A lysine marks this site, its long side chain and charged tip set on a helix among small and nonpolar residues. The target is a RelE/ParE family toxin from an Aeromonas type II toxin-antitoxin system, and the binder is a 71-residue minibinder. Every structure and effect here is predicted; none comes from measurement.

Target: MNQYYNVQLTDTAINSLAICQNYKAKQLGGDFVAAKAAIAALATSAQNDLASRPLSFPLCMTAVEYGMDNVRERISKDGYRTLFTLDEGTNTVYITLVLHQKQNIVQALYTHCIIR

Starting binder: MTLRERMEALLEVARSLGDDTPAMKEAIRLLRRAMERGDYSEEAYAEVSEPFRRAFEESGLRFLIPLVIDN

This is the structural model for those sequences.
């Protein structure tokens, strides 16, 4: 797959991925090694898709409701939502937040100071 | 996570993402040697991390460094 975009993790994305690691570790019976590997694989899968076809993913409608009409989302098969923005001027995708769909997205946006 | 767990996770991440470059194979080799001699010190982690940074950069996986190596 050809990669046309540079993909970067923001600090908020890194922090949210650490939370995802803890959530995953609980699902795996406390296996933090396996959890970290799973979350790294998730991030890599997202990077591969977003480096080649970021515009194929829909707008995050929750973000639109809060006035952010430039945030898109990718949902993994196991339910992880990756929020990102695209800067066409620099061909750069910024992953801004990663959370499991069972987590409260509005609360996460506030917690990470992405809204208000 | 303990330093041992961090080193084990670094190995597991590298294995799951593939080791198809010479740089990644060398980084894995050095990490395994440290683990085989039981060296899970901060000094050992710092030493093995540098080959992995280079390997991630060469594989187009630079974005993972803050998540995998530095976290």
């Amino acid at each position: 797959m050809n990669q046309y975009y540079n993909v970067q993790l923001t600090d908020t994305a890194i922090n949210s991925l650490a939370i995802c690691q803890n959530y995953k570790a609980k699902q795996l019976g406390g296996d933090f090694v396996a959890a970290k590997a799973a979350i790294a694989a998730l991030a890599t899968s997202a990077q591969n898709d977003l480096a080649s076809r970021p515009l194929s993913f829909p707008l995050c409608m929750t973000a639109v409701e809060y006035g952010m009409d430039n945030v898109r989302e990718r949902i993994s098969k196991d339910g992880y939502r990756t929020l990102f923005t695209l800067d066409e001027g620099t061909n750069t995708v910024y992953i801004t937040l990663v959370l499991h769909q069972k987590q409260n997205i509005v609360q996460a946006l506030y917690t990470h100071c992405i809204i208000r | 996570m303990t330093l041992r767990e961090r080193m084990e996770a670094l190995l597991e991440v590298a294995r799951s993402l593939g080791d198809d470059t010479p740089a990644m194979k060398e980084a894995i080799r050095l990490l395994r040697r440290a683990m085989e001699r039981g060296d899970y010190s901060e000094e050992a982690y710092a030493e093995v991390s540098e080959p992995f940074r280079r390997a991630f950069e060469e594989s187009g996986l630079r974005f993972l460094i803050p998540l995998v190596i530095d976290n």

At the outset, the binder's first helix lies along target Val33, Lys36, Ala37 and Ala40. Its fourth helix reaches target Leu9, Ile14, Leu17 and Gln47, and the backbone of binder Val68 and Asn71 hydrogen-bonds to Lys36.

## Leu67Ile with Val68Lys

In the Leu67Ile, Val68Lys variant, predicted recognition of the target is much poorer. No reliable pose emerges. Binder Leu67 normally rests on target Leu17, and a lysine at 68 could repel target Lys36, but either swap may be responsible.

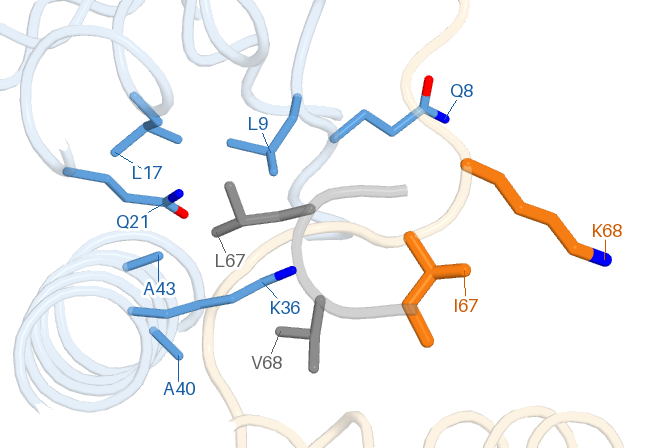
Leu67Ile and Val68Lys overlaid on the earlier pose near target Leu17 and Lys36, with old side chains gray, new ones orange and target residues blue. The close-ups each come from a single predicted structure, whose polar contacts are dashed; some don't hold up in repeat predictions, and the text doesn't count them.

## Val68Leu

Val68Leu is expected to weaken binding greatly. The leucine lies against target Lys36 and Ala40, while backbone hydrogen bonding to Lys36 moves from binder residues 68 and 71 to Leu67. With these neighbors, the longer side chain may unsettle the binder's tail.

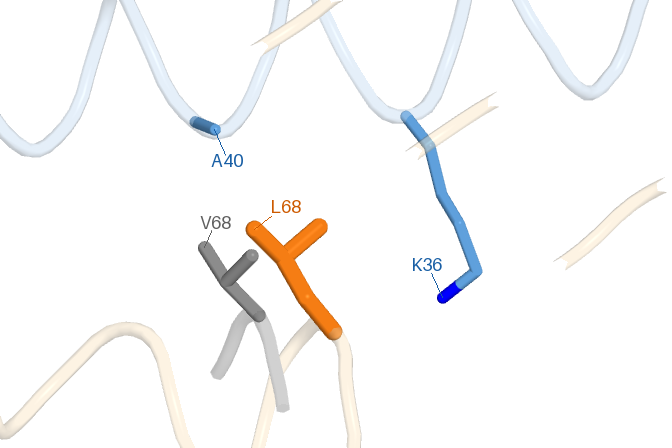
Val68Leu beside target Lys36 and Ala40.

## Glu8Asp with Glu12Phe

Bearing Glu8Asp and Glu12Phe, the binder is predicted to bind far less strongly. The original glutamates touch target Val33 and Ala37, and the variant has no dependable placement. Aspartate's shorter reach and phenylalanine's bulk are both plausible causes.

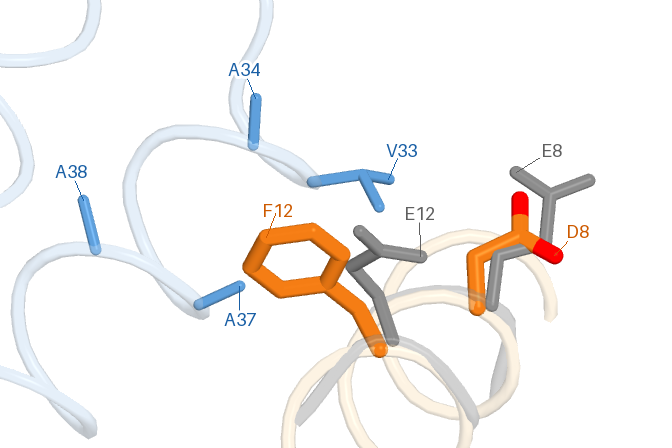
Glu8Asp and Glu12Phe overlaid on the earlier pose near target Val33 and Ala37.

## Leu17Met

For Leu17Met, the computed verdict is a roughly equivalent binder. The flexible methionine meets target Ala41 in place of Thr44, and binder Phe63 loses target Leu9. Either nonpolar side chain seems acceptable here, and the starting sequence remains the working design.

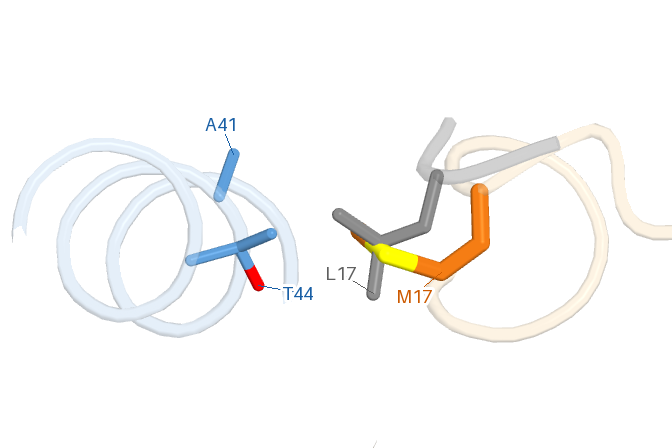
Leu17Met with target Ala41 and Thr44.

## Glu5Pro

Taken on its own, Glu5Pro appears to disfavor binding in the model. Proline only grazes target Val33, which the glutamate covered. Binder Glu8 also leaves Val33, and binder Met1 leaves target Phe32 and Lys36. Lacking a backbone NH, proline may distort the start of the first helix.

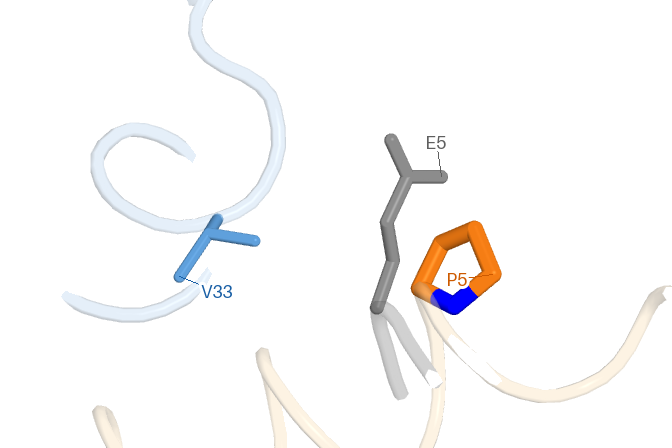
Glu5Pro next to target Val33.

## Ser16Gly with Leu61Thr

With Ser16Gly and Leu61Thr, predicted recognition is far poorer. Binder Ser16 has no lasting target contact and Leu61 merely brushes target Thr44, so contacts hardly explain why the pose becomes uncertain. Both new residues are weaker helix formers, which could matter.

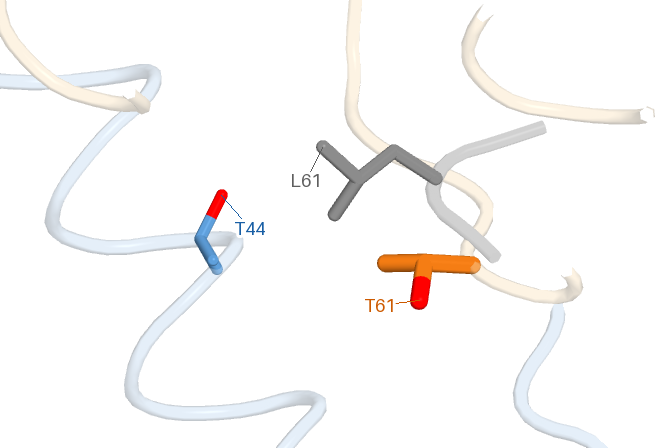
Leu61Thr overlaid on the earlier pose by target Thr44.

## Phe63Glu

Phe63Glu is expected to weaken binding sharply. The binder's ring sits against target Leu9, Ala43, Thr44 and Gln47, whereas glutamate yields no trustworthy pose. Burying a charge on this uncharged patch is probably costly.

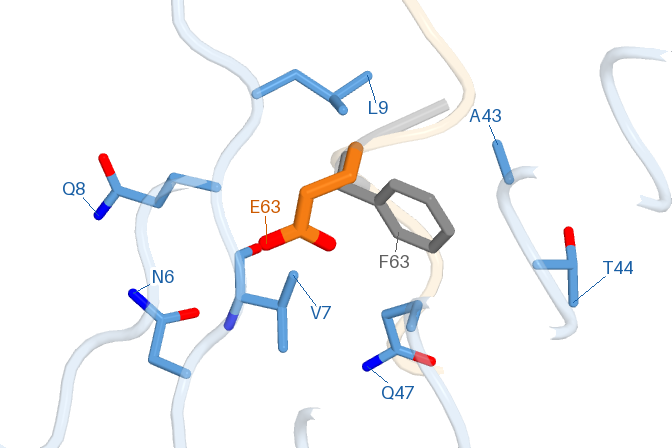
Phe63Glu overlaid on the earlier pose among target Leu9, Ala43, Thr44 and Gln47.

## Leu64Lys with Leu67Ile

Carrying Leu64Lys and Leu67Ile, the binder is modelled as binding much less strongly, with no convincing placement. Lysine brings charge where binder Leu64 skims target Ala40, Ala43 and Thr44, and isoleucine reshapes the side chain that meets target Leu17. Their effects cannot be separated.

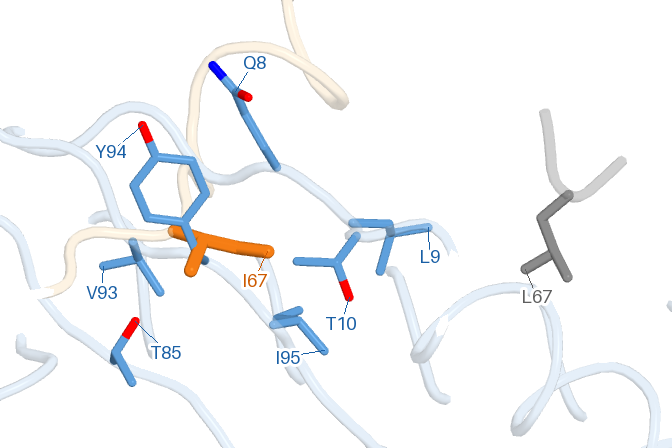
Leu67Ile overlaid on the earlier pose, with target Gln8, Leu9, Thr10 and Ile95.

## Val68Ala

The predicted verdict on Val68Ala is a severely impaired binder. Valine's backbone hydrogen bond to target Lys36 gives way to a glancing touch. Alanine has the same backbone groups, so the side chain presumably helps position them.

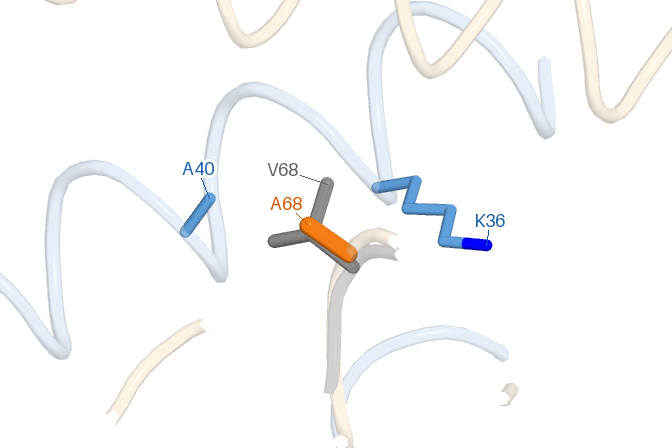
Val68Ala near target Lys36 and Ala40.

## Phe63Val

By itself, Phe63Val appears to favor binding in the prediction. Valine keeps target Leu9, Ala43 and Gln47, gives up Thr44 and adds Val7. Binder Leu61 settles onto Thr44 and Gln47, and the backbone of binder Gly60 hydrogen-bonds to Gln47, although Val68 loses its bond to target Lys36.

A smaller side chain that stays nonpolar seems to let this stretch sit closer, without the charge glutamate brought. This variant becomes the working design.

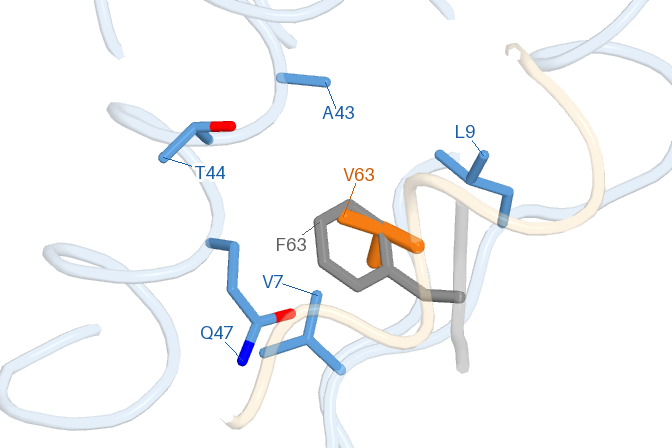
Phe63Val among target Val7, Leu9, Ala43, Thr44 and Gln47.

## Leu64Lys with Asn71Gly

In the Leu64Lys, Asn71Gly variant, computed recognition is much poorer, and the pose is unresolved. In the working design, Leu64 rests on target Ala40 and Asn71's backbone bonds to target Lys36. Both variants containing Lys64 fare badly, suggesting charge is unwelcome there, though neither isolates it.

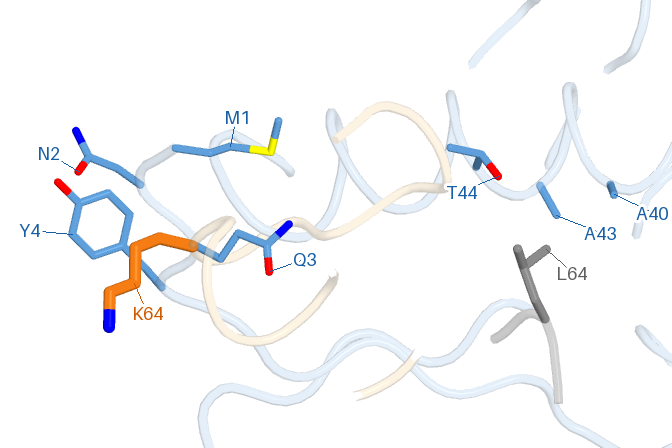
Leu64Lys overlaid on the earlier pose, with target Ala40, Ala43 and Thr44.

## Pro66Val

Pro66Val is expected to weaken binding. Valine retains proline's contact with target Ile14 and adds Leu9, while binder Val63 gains a backbone hydrogen bond to target Gln47. However, binder Leu17, Leu61 and Val63 lose packing on target Thr44, Gln47 and Val7, respectively. Proline's rigid ring may hold a useful local shape.

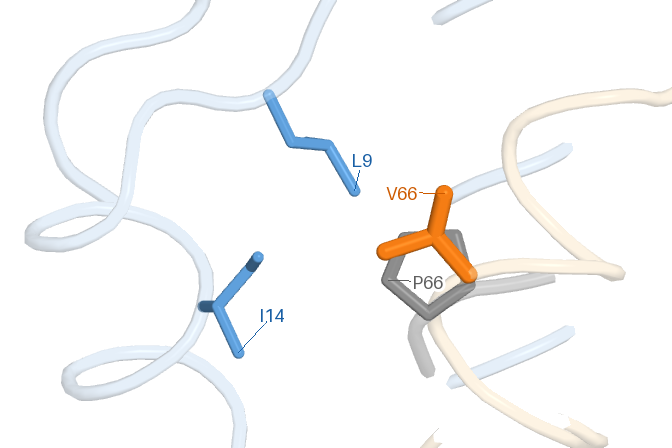
Pro66Val against target Leu9 and Ile14.

## Val13Ala with Leu61Val

Bearing Val13Ala and Leu61Val, the binder is predicted to bind far more weakly, and no credible pose is found. Binder Val13 covers target Ala37 and Ala40, while Leu61 covers target Thr44 and Gln47. Both swaps shorten a packing side chain, so either could leave a gap.

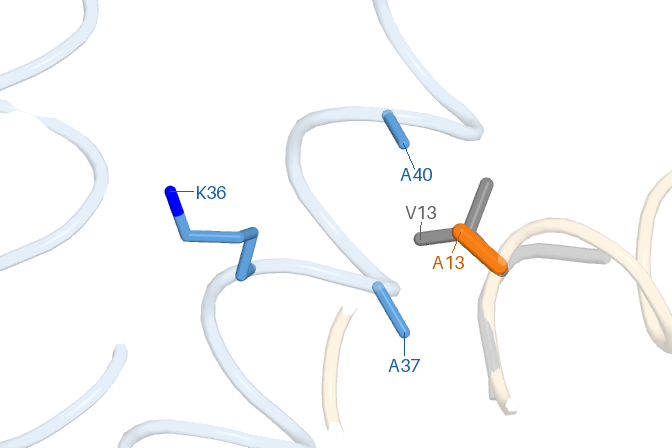
Val13Ala overlaid on the earlier pose near target Lys36, Ala37 and Ala40.

## Leu67Tyr with Val68Leu

For Leu67Tyr with Val68Leu, the computed verdict is an improved binder. Where Leu67 touched target Leu9 and Leu17, tyrosine spans Ile14, Leu17, Lys36, Ile39 and Ala40, hydrogen-bonding to Gln21 and, through its backbone, to Lys36. An aromatic ring with a hydroxyl suits such a nonpolar pocket with a polar edge.

Binder Leu68 lies on target Ala40 and forms a backbone bond to Lys36, both of which Val68 only brushed. Binder Leu64 gains target Leu9 and Ala43, while Leu61 and Val63 release Gln47 and Val63 leaves Val7. Val68Leu alone fared badly in the starting binder, so its value seems to depend on context; tyrosine is never tested alone. Both swaps join Val63 in the working design.

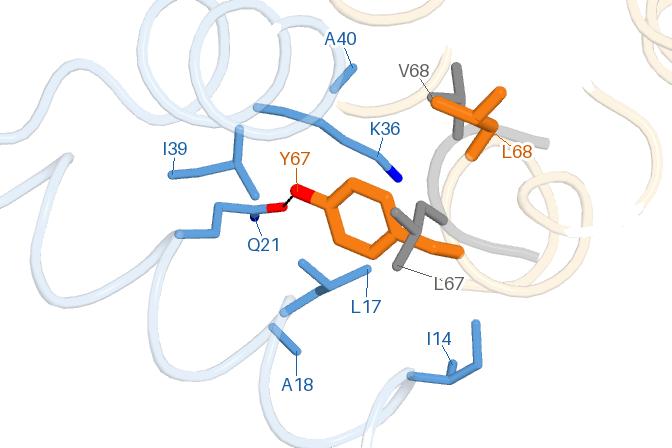
Leu67Tyr and Val68Leu with target Ile14, Leu17, Gln21, Lys36, Ile39 and Ala40.

## Leu30Ile

Taken alone, Leu30Ile appears to disfavor predicted binding strongly. Neither side chain holds a target contact from this spot in the binder's second helix. Some contacts form elsewhere, but binder Gly60 loses its bond to target Gln47, Ala9 leaves target Val33, and Leu64 leaves target Leu9. The cause may be indirect, through the binder's own packing.

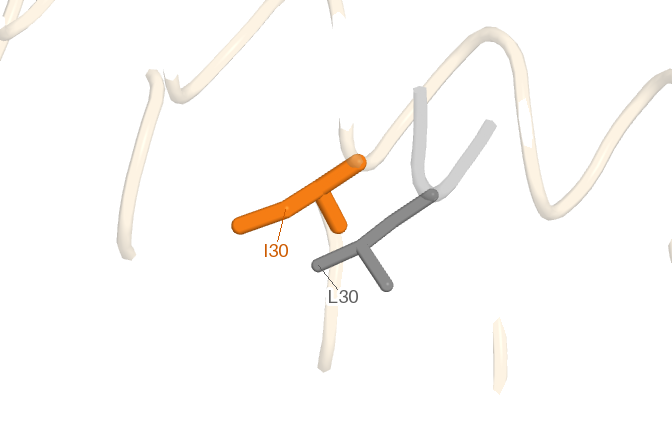
Leu30Ile, with no target residue near enough to draw.

## Ala9Val with Arg62Gln

In the Ala9Val, Arg62Gln variant, predicted recognition is far poorer. Valine keeps alanine's contacts with target Val33 and Lys36, and glutamine hydrogen-bonds to target Asn6, where arginine had no steady partner. Yet binder Val13 leaves target Ala40, and Leu64 trades target Leu9 and Ala43 for Ala40. The new bond apparently cannot offset the rearranged packing.

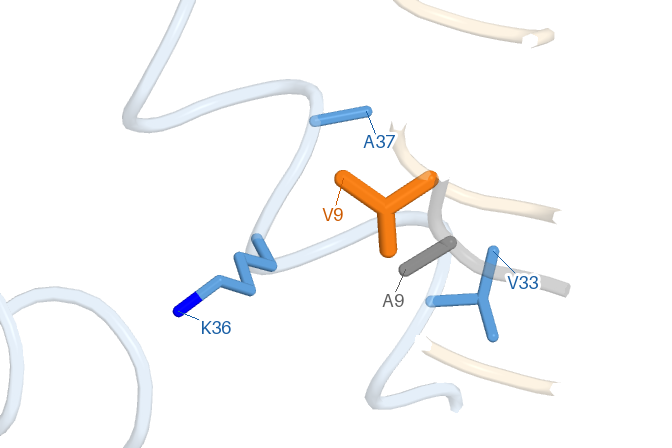
Ala9Val facing target Val33, Lys36 and Ala37.

## Ala9Val with Pro66Ala

Ala9Val with Pro66Ala is expected to weaken binding greatly. The pose moves: binder residue 9 keeps target Lys36 but loses Val33, and residue 66 lets go of target Ile14. Binder Glu8, Val13 and Leu64 also lose packing. Crowding at 9 or the missing proline ring could each contribute.

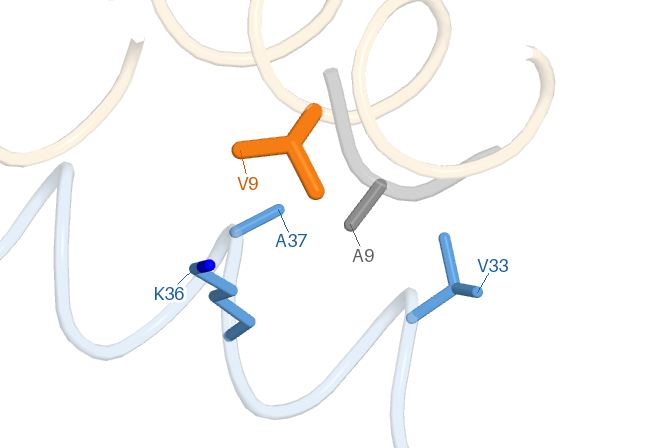
Ala9Val beside target Val33, Lys36 and Ala37.

## Arg62Gln

Bearing Arg62Gln alone, the binder is predicted to bind much less strongly. Glutamine again bonds to target Asn6, and binder Val63 regains target Gln47, but binder Leu61, Leu64 and Tyr67 lose target Thr44, Leu9 and Ile14, respectively. The polar contact may draw the fourth helix off its seat. This swap could therefore account for its earlier pairing's result without Ala9Val.

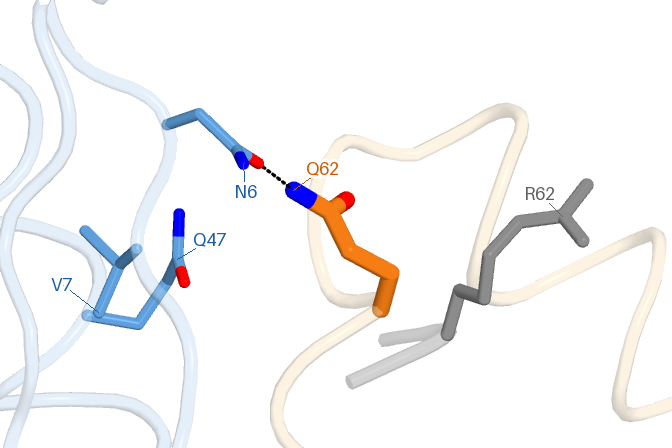
Arg62Gln with target Asn6, Val7 and Gln47.

## What the target wants

The best design carries Phe63Val, Leu67Tyr and Val68Leu. It is predicted to bind far better than the start, with a confidently modelled interface.

Final binder: MTLRERMEALLEVARSLGDDTPAMKEAIRLLRRAMERGDYSEEAYAEVSEPFRRAFEESGLRVLIPYLIDN

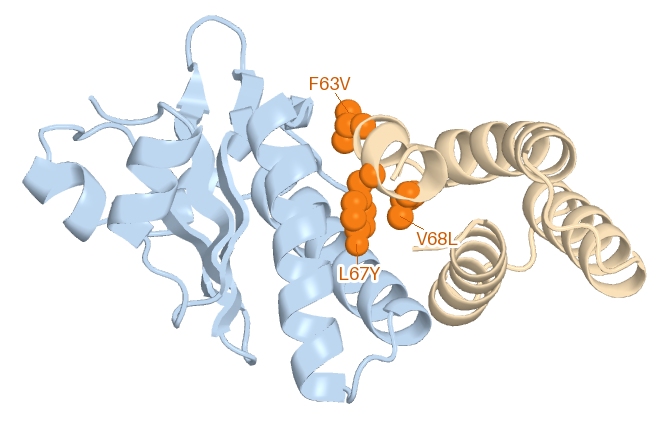
The final complex, with the target pale blue, the binder pale orange and side chains that differ from the start as orange spheres.

The predictions favor a compact nonpolar residue at binder position 63, against target Leu9, and proline at 66, against Ile14. They favor tyrosine at 67 together with leucine at 68, filling the space among target Ile14, Leu17, Ile39 and Ala40, reaching Gln21 and offering backbone hydrogen bonds to Lys36. Binder Leu61 and Leu64 add nonpolar cover for target Thr44, Leu9 and Ala43, while Gly60's backbone holds Gln47.

On the binder's first helix, the favored design keeps small Ala9 and Val13, flanked by glutamates, along target Val33 to Ala40, although these two are only changed in paired swaps. The predictions argue against a charge at binder position 63 and possibly 64, proline at 5 and alanine at 68. They also favor retaining binder Leu30 and Arg62, even though neither steadily touches the target.